# Designing a minibinder for MepB

The target is MepB, a Mep operon protein from Bacillota.

Target sequence: MNEFYQALTYVNKIFYEPNHLIINAIQEEAQNSDYGAGIFQLNSKSVRFRVAKITPNKIGQFVVFWEKDQANKNQAFSYEKATDLLVINTFTSDNHFGQFVFPKEVLVKQNILKTPTTKGKMAIRVYPRWEHPTSKQALETQKWQLAYFIEVNNTNRFPGQELLKLYS

Its binding site combines strand residues, including F62, V64, W66's neighbour N74, A123 and R125, with loop residues such as Y35, N57, K58, W66 and M122, and a helix carrying Q137. The binder is an 80-residue helical protein that meets this site mainly through its first helix.

Starting binder: SYDERYDEHELRYLMLMAEASPESREELSAIDRVFHEYGERIREAEARGEDTDALWEEAFRRLDRLLDELERAIEREKRR

Backbone model:
Amino acid sequence: MNEFYQALTYVNKIFYEPNHLIINAIQEEAQNSDYGAGIFQLNSKSVRFRVAKITPNKIGQFVVFWEKDQANKNQAFSYEKATDLLVINTFTSDNHFGQFVFPKEVLVKQNILKTPTTKGKMAIRVYPRWEHPTSKQALETQKWQLAYFIEVNNTNRFPGQELLKLYS
Amino acid sequence: SYDERYDEHELRYLMLMAEASPESREELSAIDRVFHEYGERIREAEARGEDTDALWEEAFRRLDRLLDELERAIEREKRR
Repeated sequence: MNEFYQALTYVNKIFYEPNHLIINAIQEEAQNSDYGAGIFQLNSKSVRFRVAKITPNKIGQFVVFWEKDQANKNQAFSYEKATDLLVINTFTSDNHFGQFVFPKEVLVKQNILKTPTTKGKMAIRVYPRWEHPTSKQALETQKWQLAYFIEVNNTNRFPGQELLKLYS
Repeated sequence: SYDERYDEHELRYLMLMAEASPESREELSAIDRVFHEYGERIREAEARGEDTDALWEEAFRRLDRLLDELERAIEREKRR
């Protein structure tokens, strides 16, 4: 089982299925496959799905999302082609799980999606609540990211639960 | 920001590493050492409340040089 299907199976079992969110139209992405890359429909929303990686030399987790342009060169995803949501899954070494759910409008605001006036970004670093960056800029990045962060656990209530509405 | 520049260097390294052959082992190892050394020094300086600008700029200078060397090595391999 590849990284996309392995991660999606786990996230469905512990998060989507218990919250009555139905996955449809699953498609693995060949680009970025080391980061659990795929797209699917969840209820009425299209989702681009990723798994971030812990990196040994810098706090935070690294994730990539690029496509090929007409000249077969890497570029950021455009707003016009973007899914409704970019979903980035993060894990700790001791099995704590959290999910960033970024609407495409937030990605435009943060210059992550390509527009006619911006190149976008092909990678970002995400800072789940359990990560403690020390630089002013990383703290500012974590602050806006945590507005879209869901921490799933075995209880009826979990941090960020109100964000489930983004999937509606 | 320095964090964004770091991520750009990491992305460039990731993309070049995917194209590299075992012949580039020394170049890859040198890049890994810079990320490790400066990652540690920057974290330590931040923990002490020290200014890290010089460390960041030196790390980026070294990474730029080494990533350019790796890219050239990969290009030479493709022409064989």

All structures and binding effects here come from computation, and none has been measured. Each variant is built on the best design so far, called the reference, and compared with it.

## The first helix and its charged ends

What happens to affinity when D3E and L14V enter the binder? Predicted affinity rises, and this variant becomes the reference. E3 still touches the target's K58 and S135, with a backbone hydrogen bond to K58 replacing the salt bridge. L14 lay against the target's Y35, whereas V14 also reaches V64 and W66. The compact valine may let the helix settle closer to this hydrophobic patch, though either edit could be responsible.

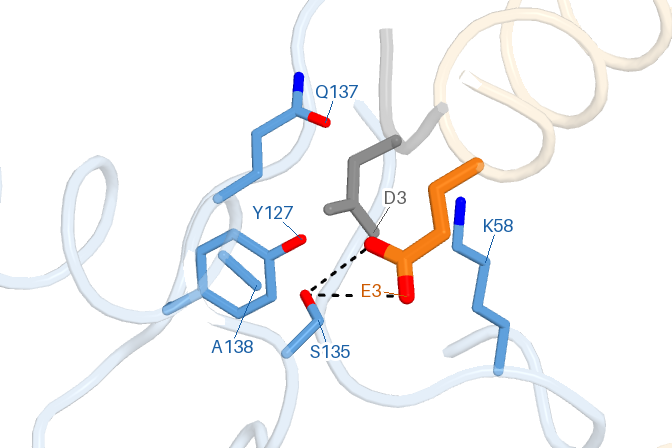
D3E near the target's K58, S135 and Q137, with the old side chain gray, the new one orange and target residues blue. Here and below, any dashes link polar atoms that lie close in one sampled model; only those that persist from model to model count as bonds in the text.

Do E3K and E19K make the binder stick better? No, predicted binding is much worse, with no reliable bound arrangement. In the reference, E3 lies against the target's K58 and E19 forms a salt bridge with its K68. Both edits put positive charge beside a lysine, so repulsion is a plausible cause.

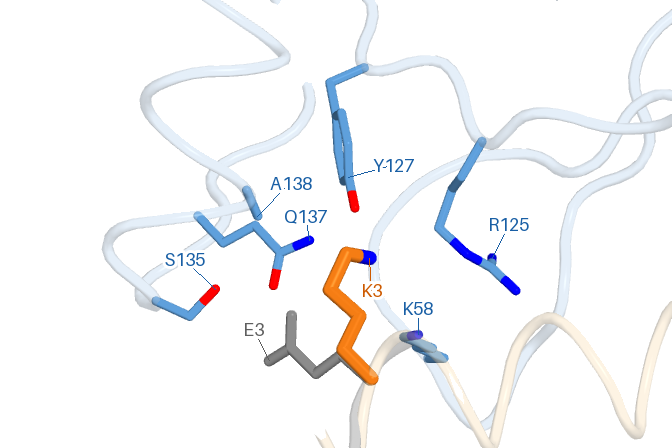
E3K laid onto the reference pose, near the target's K58, R125 and S135.

Is a variant with E3K, E4P and E19K worse than the reference? Yes, it is predicted to be far worse, and its placement is again uncertain. Proline cannot make E4's side-chain hydrogen bond to the target's Q137. However, the two lysines fared badly without it, so its own effect is unknown.

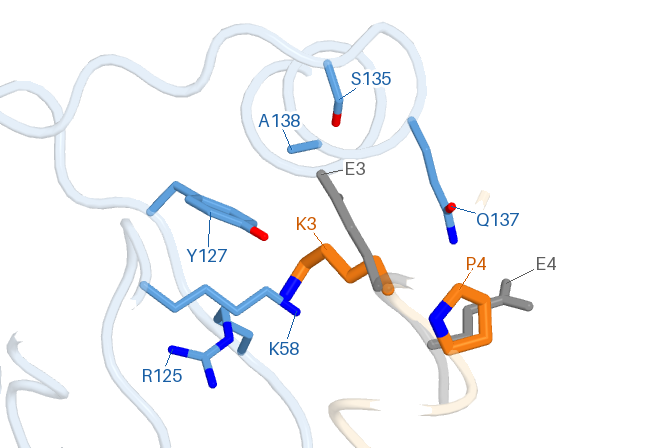
E3K and E4P laid onto the reference pose, near the target's K58, S135 and Q137.

Do E3L and L11E reduce affinity? Yes, computed affinity drops sharply, and no dependable complex emerges. L11 normally nestles against the target's W66, M122 and A123, where burying a charge is probably costly. Leucine at position 3 also removes an acid from beside the target's K58.

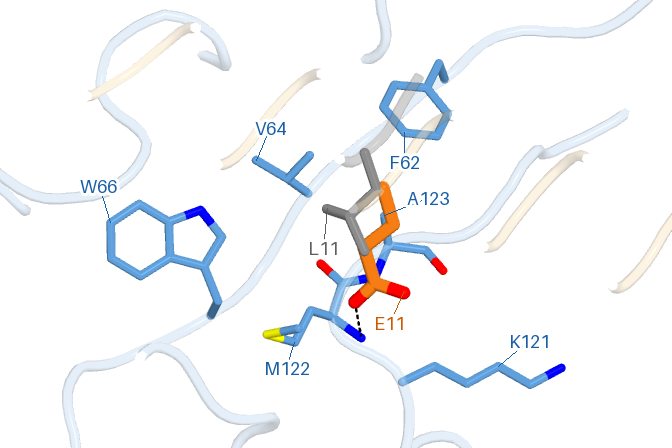
L11E beside the target's W66, M122 and A123.

How do E4D, A18K and R43E affect binding strength? It is predicted to stay about the same, so the reference stands. Binder position 4 trades the target's Q137 for a salt bridge with K121, and K18 pairs with the target's D34 where alanine only grazed W66. E43 loses arginine's hydrogen bond to the target's N57 backbone, and the binder's L11 and V14 lose some packing. Gains and losses may cancel.

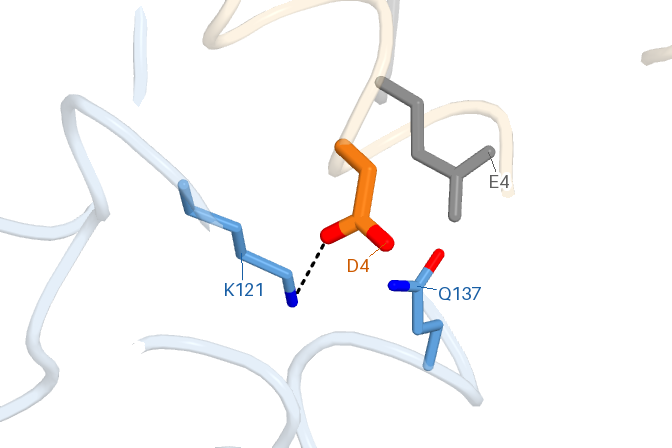
E4D with the target's K121 and Q137.

## The middle of the first helix

How does a variant with Y6G, L11M and M15R bind? Far more weakly than the reference, by prediction, and without a settled position on the target. Glycine removes the ring that rested on the target's K58 and tends to loosen helices. The other edits alter both side chains covering the target's W66 and M122. Any of these could contribute.

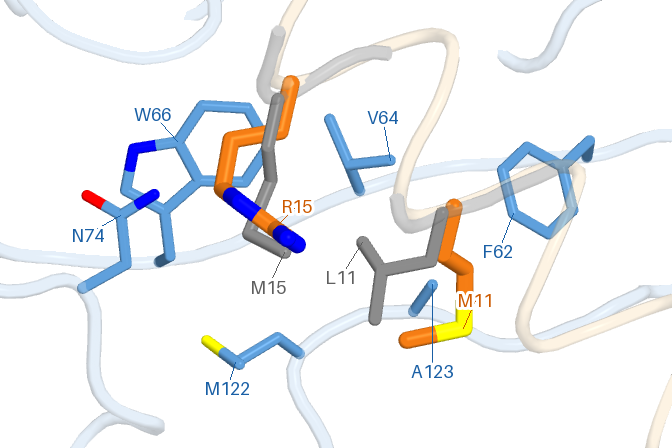
L11M and M15R laid onto the reference pose, near the target's W66, N74 and M122.

What happens to affinity with E3D, E10L and F35N? Predicted affinity holds steady, and the edits are not kept. D3 stays against the target's K58 but loses S135, while L10 lies on the target's F62 as glutamate did. Binder position 35 goes from brushing the target's N57 to a backbone hydrogen bond with it. Either acid seems acceptable at position 3.

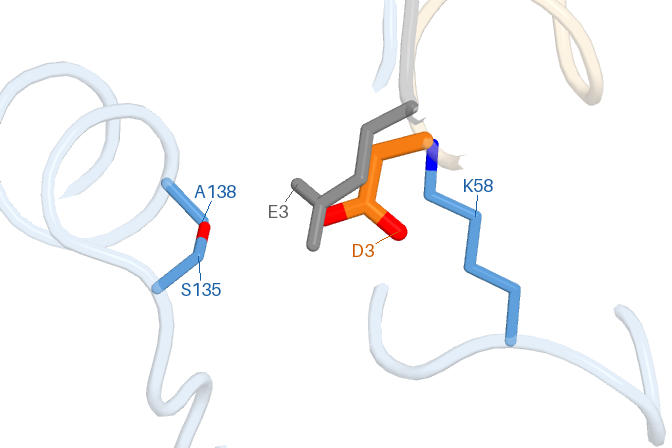
E3D near the target's K58, S135 and A138.

Do Y6F, D7E and R43K improve the binder's hold? No, modelled binding is much worse. F6 still rests on the target's K58, but K43 loses the hydrogen bond to its N57. D7 had salt bridges to the target's K58 and R125 and packed against F62, whereas E7 makes only glancing contact. Since the charge is unchanged, side-chain length may matter here.

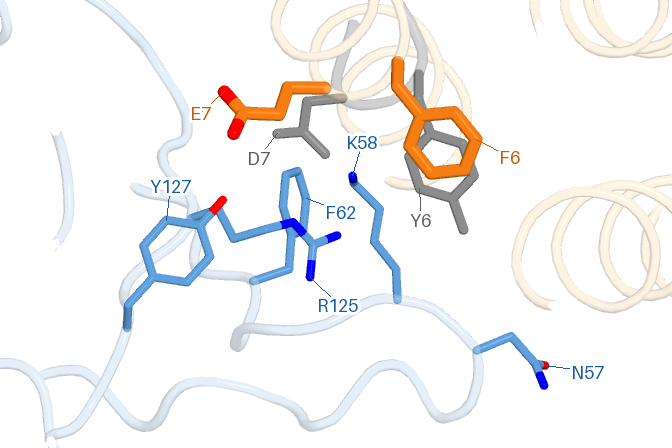
D7E and Y6F near the target's K58, F62 and R125.

Is a variant carrying D7E, V14Y and H36S worse than the reference? Yes, far worse in the prediction. E7 again loses aspartate's salt bridges, bonding to the backbone of the target's R125 instead. The bulky Y14 keeps the target's Y35 and V64 but exchanges W66 for D34. Binder position 36 only skims the target's N57, before and after. Suspicion of D7E grows, although it is never tested alone.

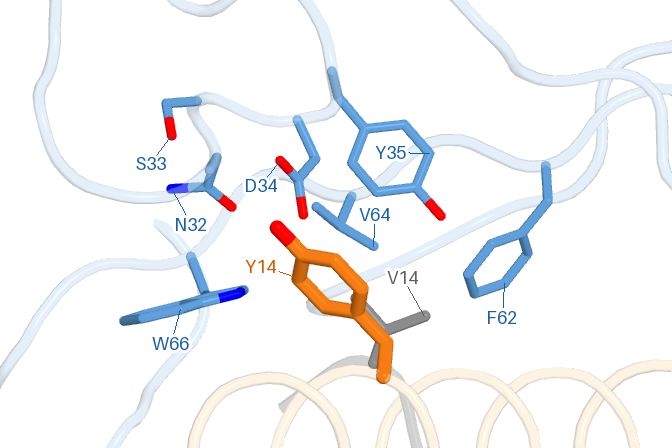
V14Y among the target's D34, Y35, V64 and W66.

Do L11F, M15A and R43K reduce affinity? Yes, predicted affinity decreases. F11 keeps leucine's partners and adds the target's V64, which the binder's V14 loses. A15 is too short to cover the target's W66, N74 and M122 as methionine did, and K43 gives up its N57. A larger ring at 11 apparently cannot offset these losses.

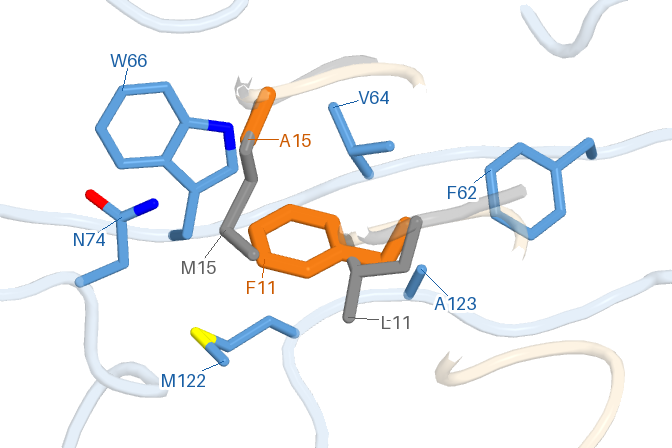
L11F and M15A near the target's V64, W66, N74 and M122.

What do E4D, M15E and W56Y do to binding strength? Predicted strength increases, and this variant becomes the reference. D4 keeps the hydrogen bond to the target's Q137. E15 lets go of the target's M122, but still lies against W66 and now hydrogen-bonds to N74. Y56, on the third helix, just reaches the target's K58, where tryptophan had no lasting contact. The binder's E10 also bonds to the target's T55 and R125. Glutamate's nonpolar stem and polar tip may suit position 15, but the credit cannot be divided.

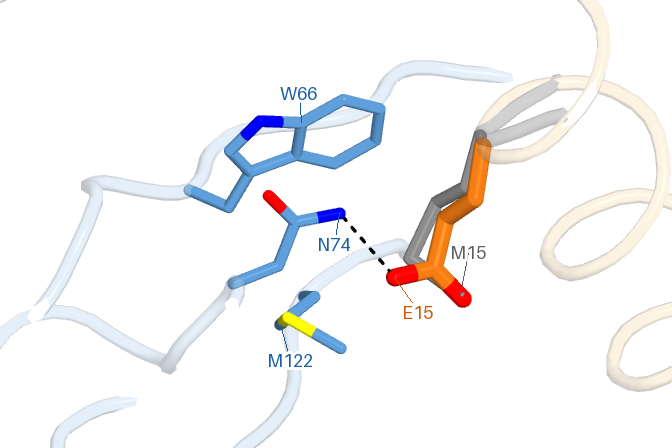
M15E with the target's W66, N74 and M122.

How does a variant with D4E and E15Q compare? It is expected to bind about as well as the reference, which stays. E4 retains the hydrogen bond to the target's Q137. Q15 touches the target's W66 and N74 without the hydrogen bond, and the binder's E10 loses its bonds to T55 and R125. Neither those bonds nor a charge at 15 seems essential.

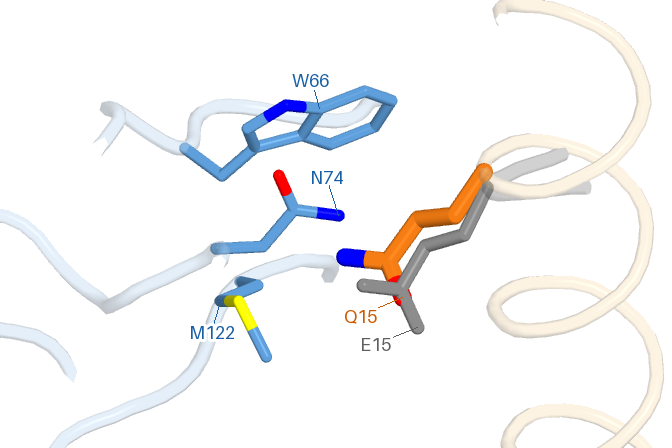
E15Q beside the target's W66, N74 and M122.

What happens to affinity with L11R and V14L? Predicted affinity falls steeply, and no convincing bound arrangement appears. Both original side chains sit on the hydrophobic patch around the target's W66. Leucine already occupied position 14 in the starting design, so arginine is the likelier cause. As with L11E, a charge lands on a nonpolar surface.

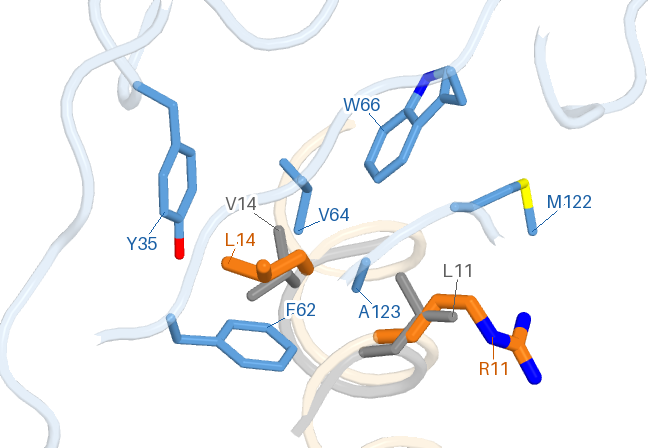
V14L and L11R laid onto the reference pose, near the target's Y35, V64, W66 and M122.

## The rim and the supporting helices

Do S1N, G39S and R43E make the binder stick better? No, predicted binding is worse. N1 hydrogen-bonds to the target's Q137 just as serine did. On the second helix, S39 presses on the target's N57, which glycine only skimmed, while E43 loses arginine's faint contact there. The binder's H36 also loses its backbone hydrogen bond to N57. Crowding at 39 is one possible explanation.

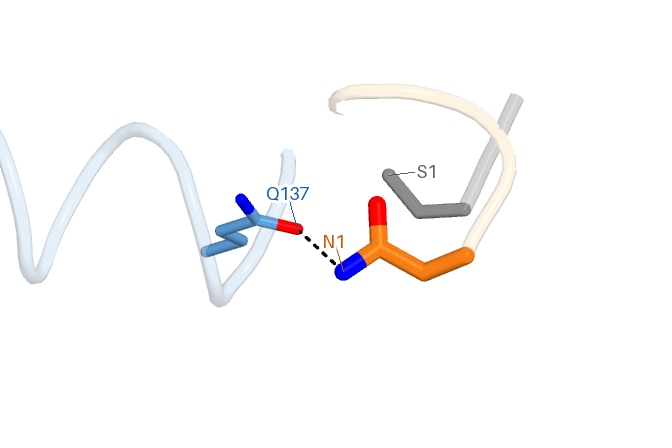
S1N beside the target's Q137.

Is a variant with Y6L and G39D worse than the reference? Yes, it is computed to be much worse. L6 no longer rests on the target's K58 as tyrosine did. D39 presses against the target's N57, and the binder's H36 and E10 lose polar contacts. This fits a need for room at 39, although the missing ring at 6 could matter as much.

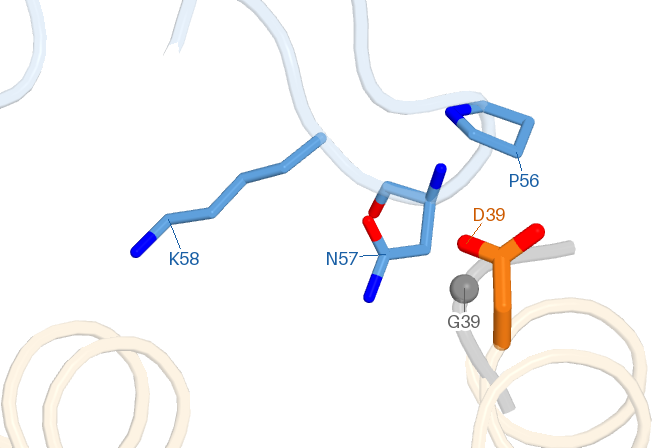
G39D near the target's P56, N57 and K58.

Do D7Q, L11F and F35L reduce affinity? Yes, modelled affinity decreases greatly. Neutral Q7 cannot form aspartate's salt bridge with the target's R125 and bonds to its backbone instead. F11 again adds the target's V64, while the binder's V14 loses V64 and Y35, suggesting that the ring displaces its neighbour. Binder position 35 stays clear of the target with either side chain.

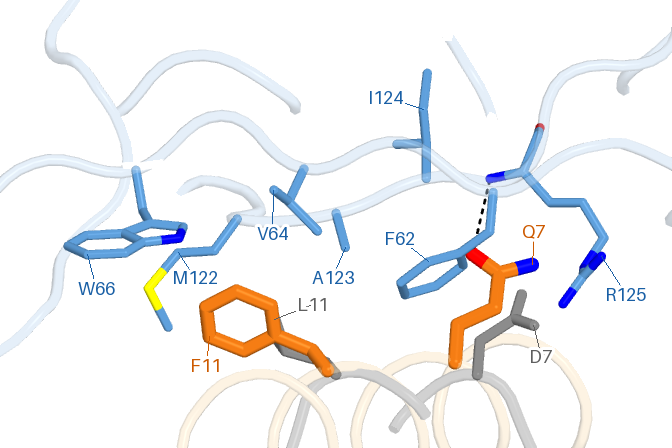
L11F and D7Q near the target's F62, V64, W66 and R125.

How do S24N, A54E and A59L affect binding strength? Predicted strength increases, and all three edits are carried forward. These binder positions, one in a loop and two in the third helix, make no stable contact with the target before or after. Elsewhere, the binder's E3 gains a salt bridge and Y56 a hydrogen bond, both to the target's K58, while E10 and H36 lose bonds. An indirect effect on the helical bundle is possible, but the contacts do not establish a cause.

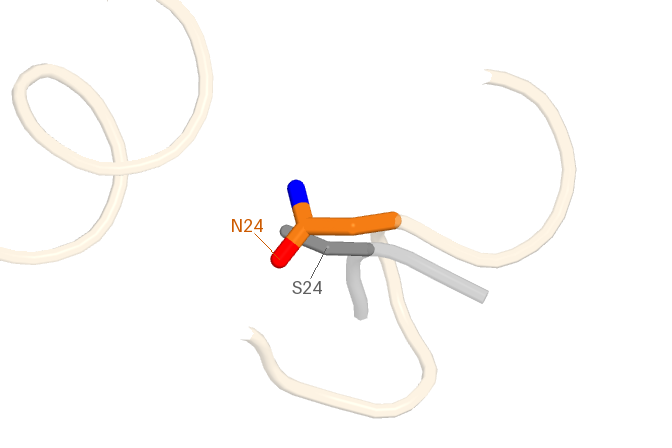
S24N, with no target residue close enough to be drawn.

## The whole interface

That last variant is the best design overall, predicted to bind far better than the start and with a confidently modelled interface. It carries D3E, E4D, L14V, M15E, S24N, A54E, W56Y and A59L.

Final binder: SYEDRYDEHELRYVELMAEASPENREELSAIDRVFHEYGERIREAEARGEDTDELYEELFRRLDRLLDELERAIEREKRR

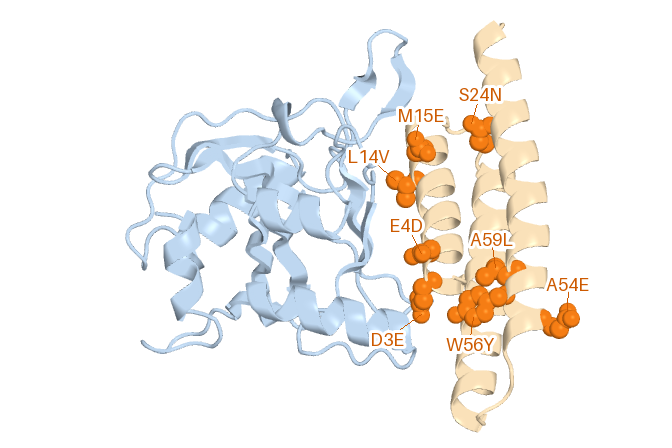
The final complex, with the target pale blue, the binder pale orange and side chains that differ from the start as orange spheres.

The predictions favor a first helix with acids facing the target's basic residues: glutamate or aspartate at 3 for K58, and aspartate at 7 for R125. Tyrosine at 6 rests on K58. Leucine at 11 and a compact valine at 14 cover the target's hydrophobic patch around V64, W66 and M122. Position 15 suits a long side chain, such as glutamate or glutamine, that spans the target's W66 and N74. Positions 4 and 10 appear more forgiving.

Because edits came in groups, the warnings are inferences. The predictions disfavor lysines at binder positions 3 and 19, a charge or large ring at 11, tyrosine at 14, a longer side chain at 7, loss of the ring at 6, and replacing glycine at 39 beside the target's N57.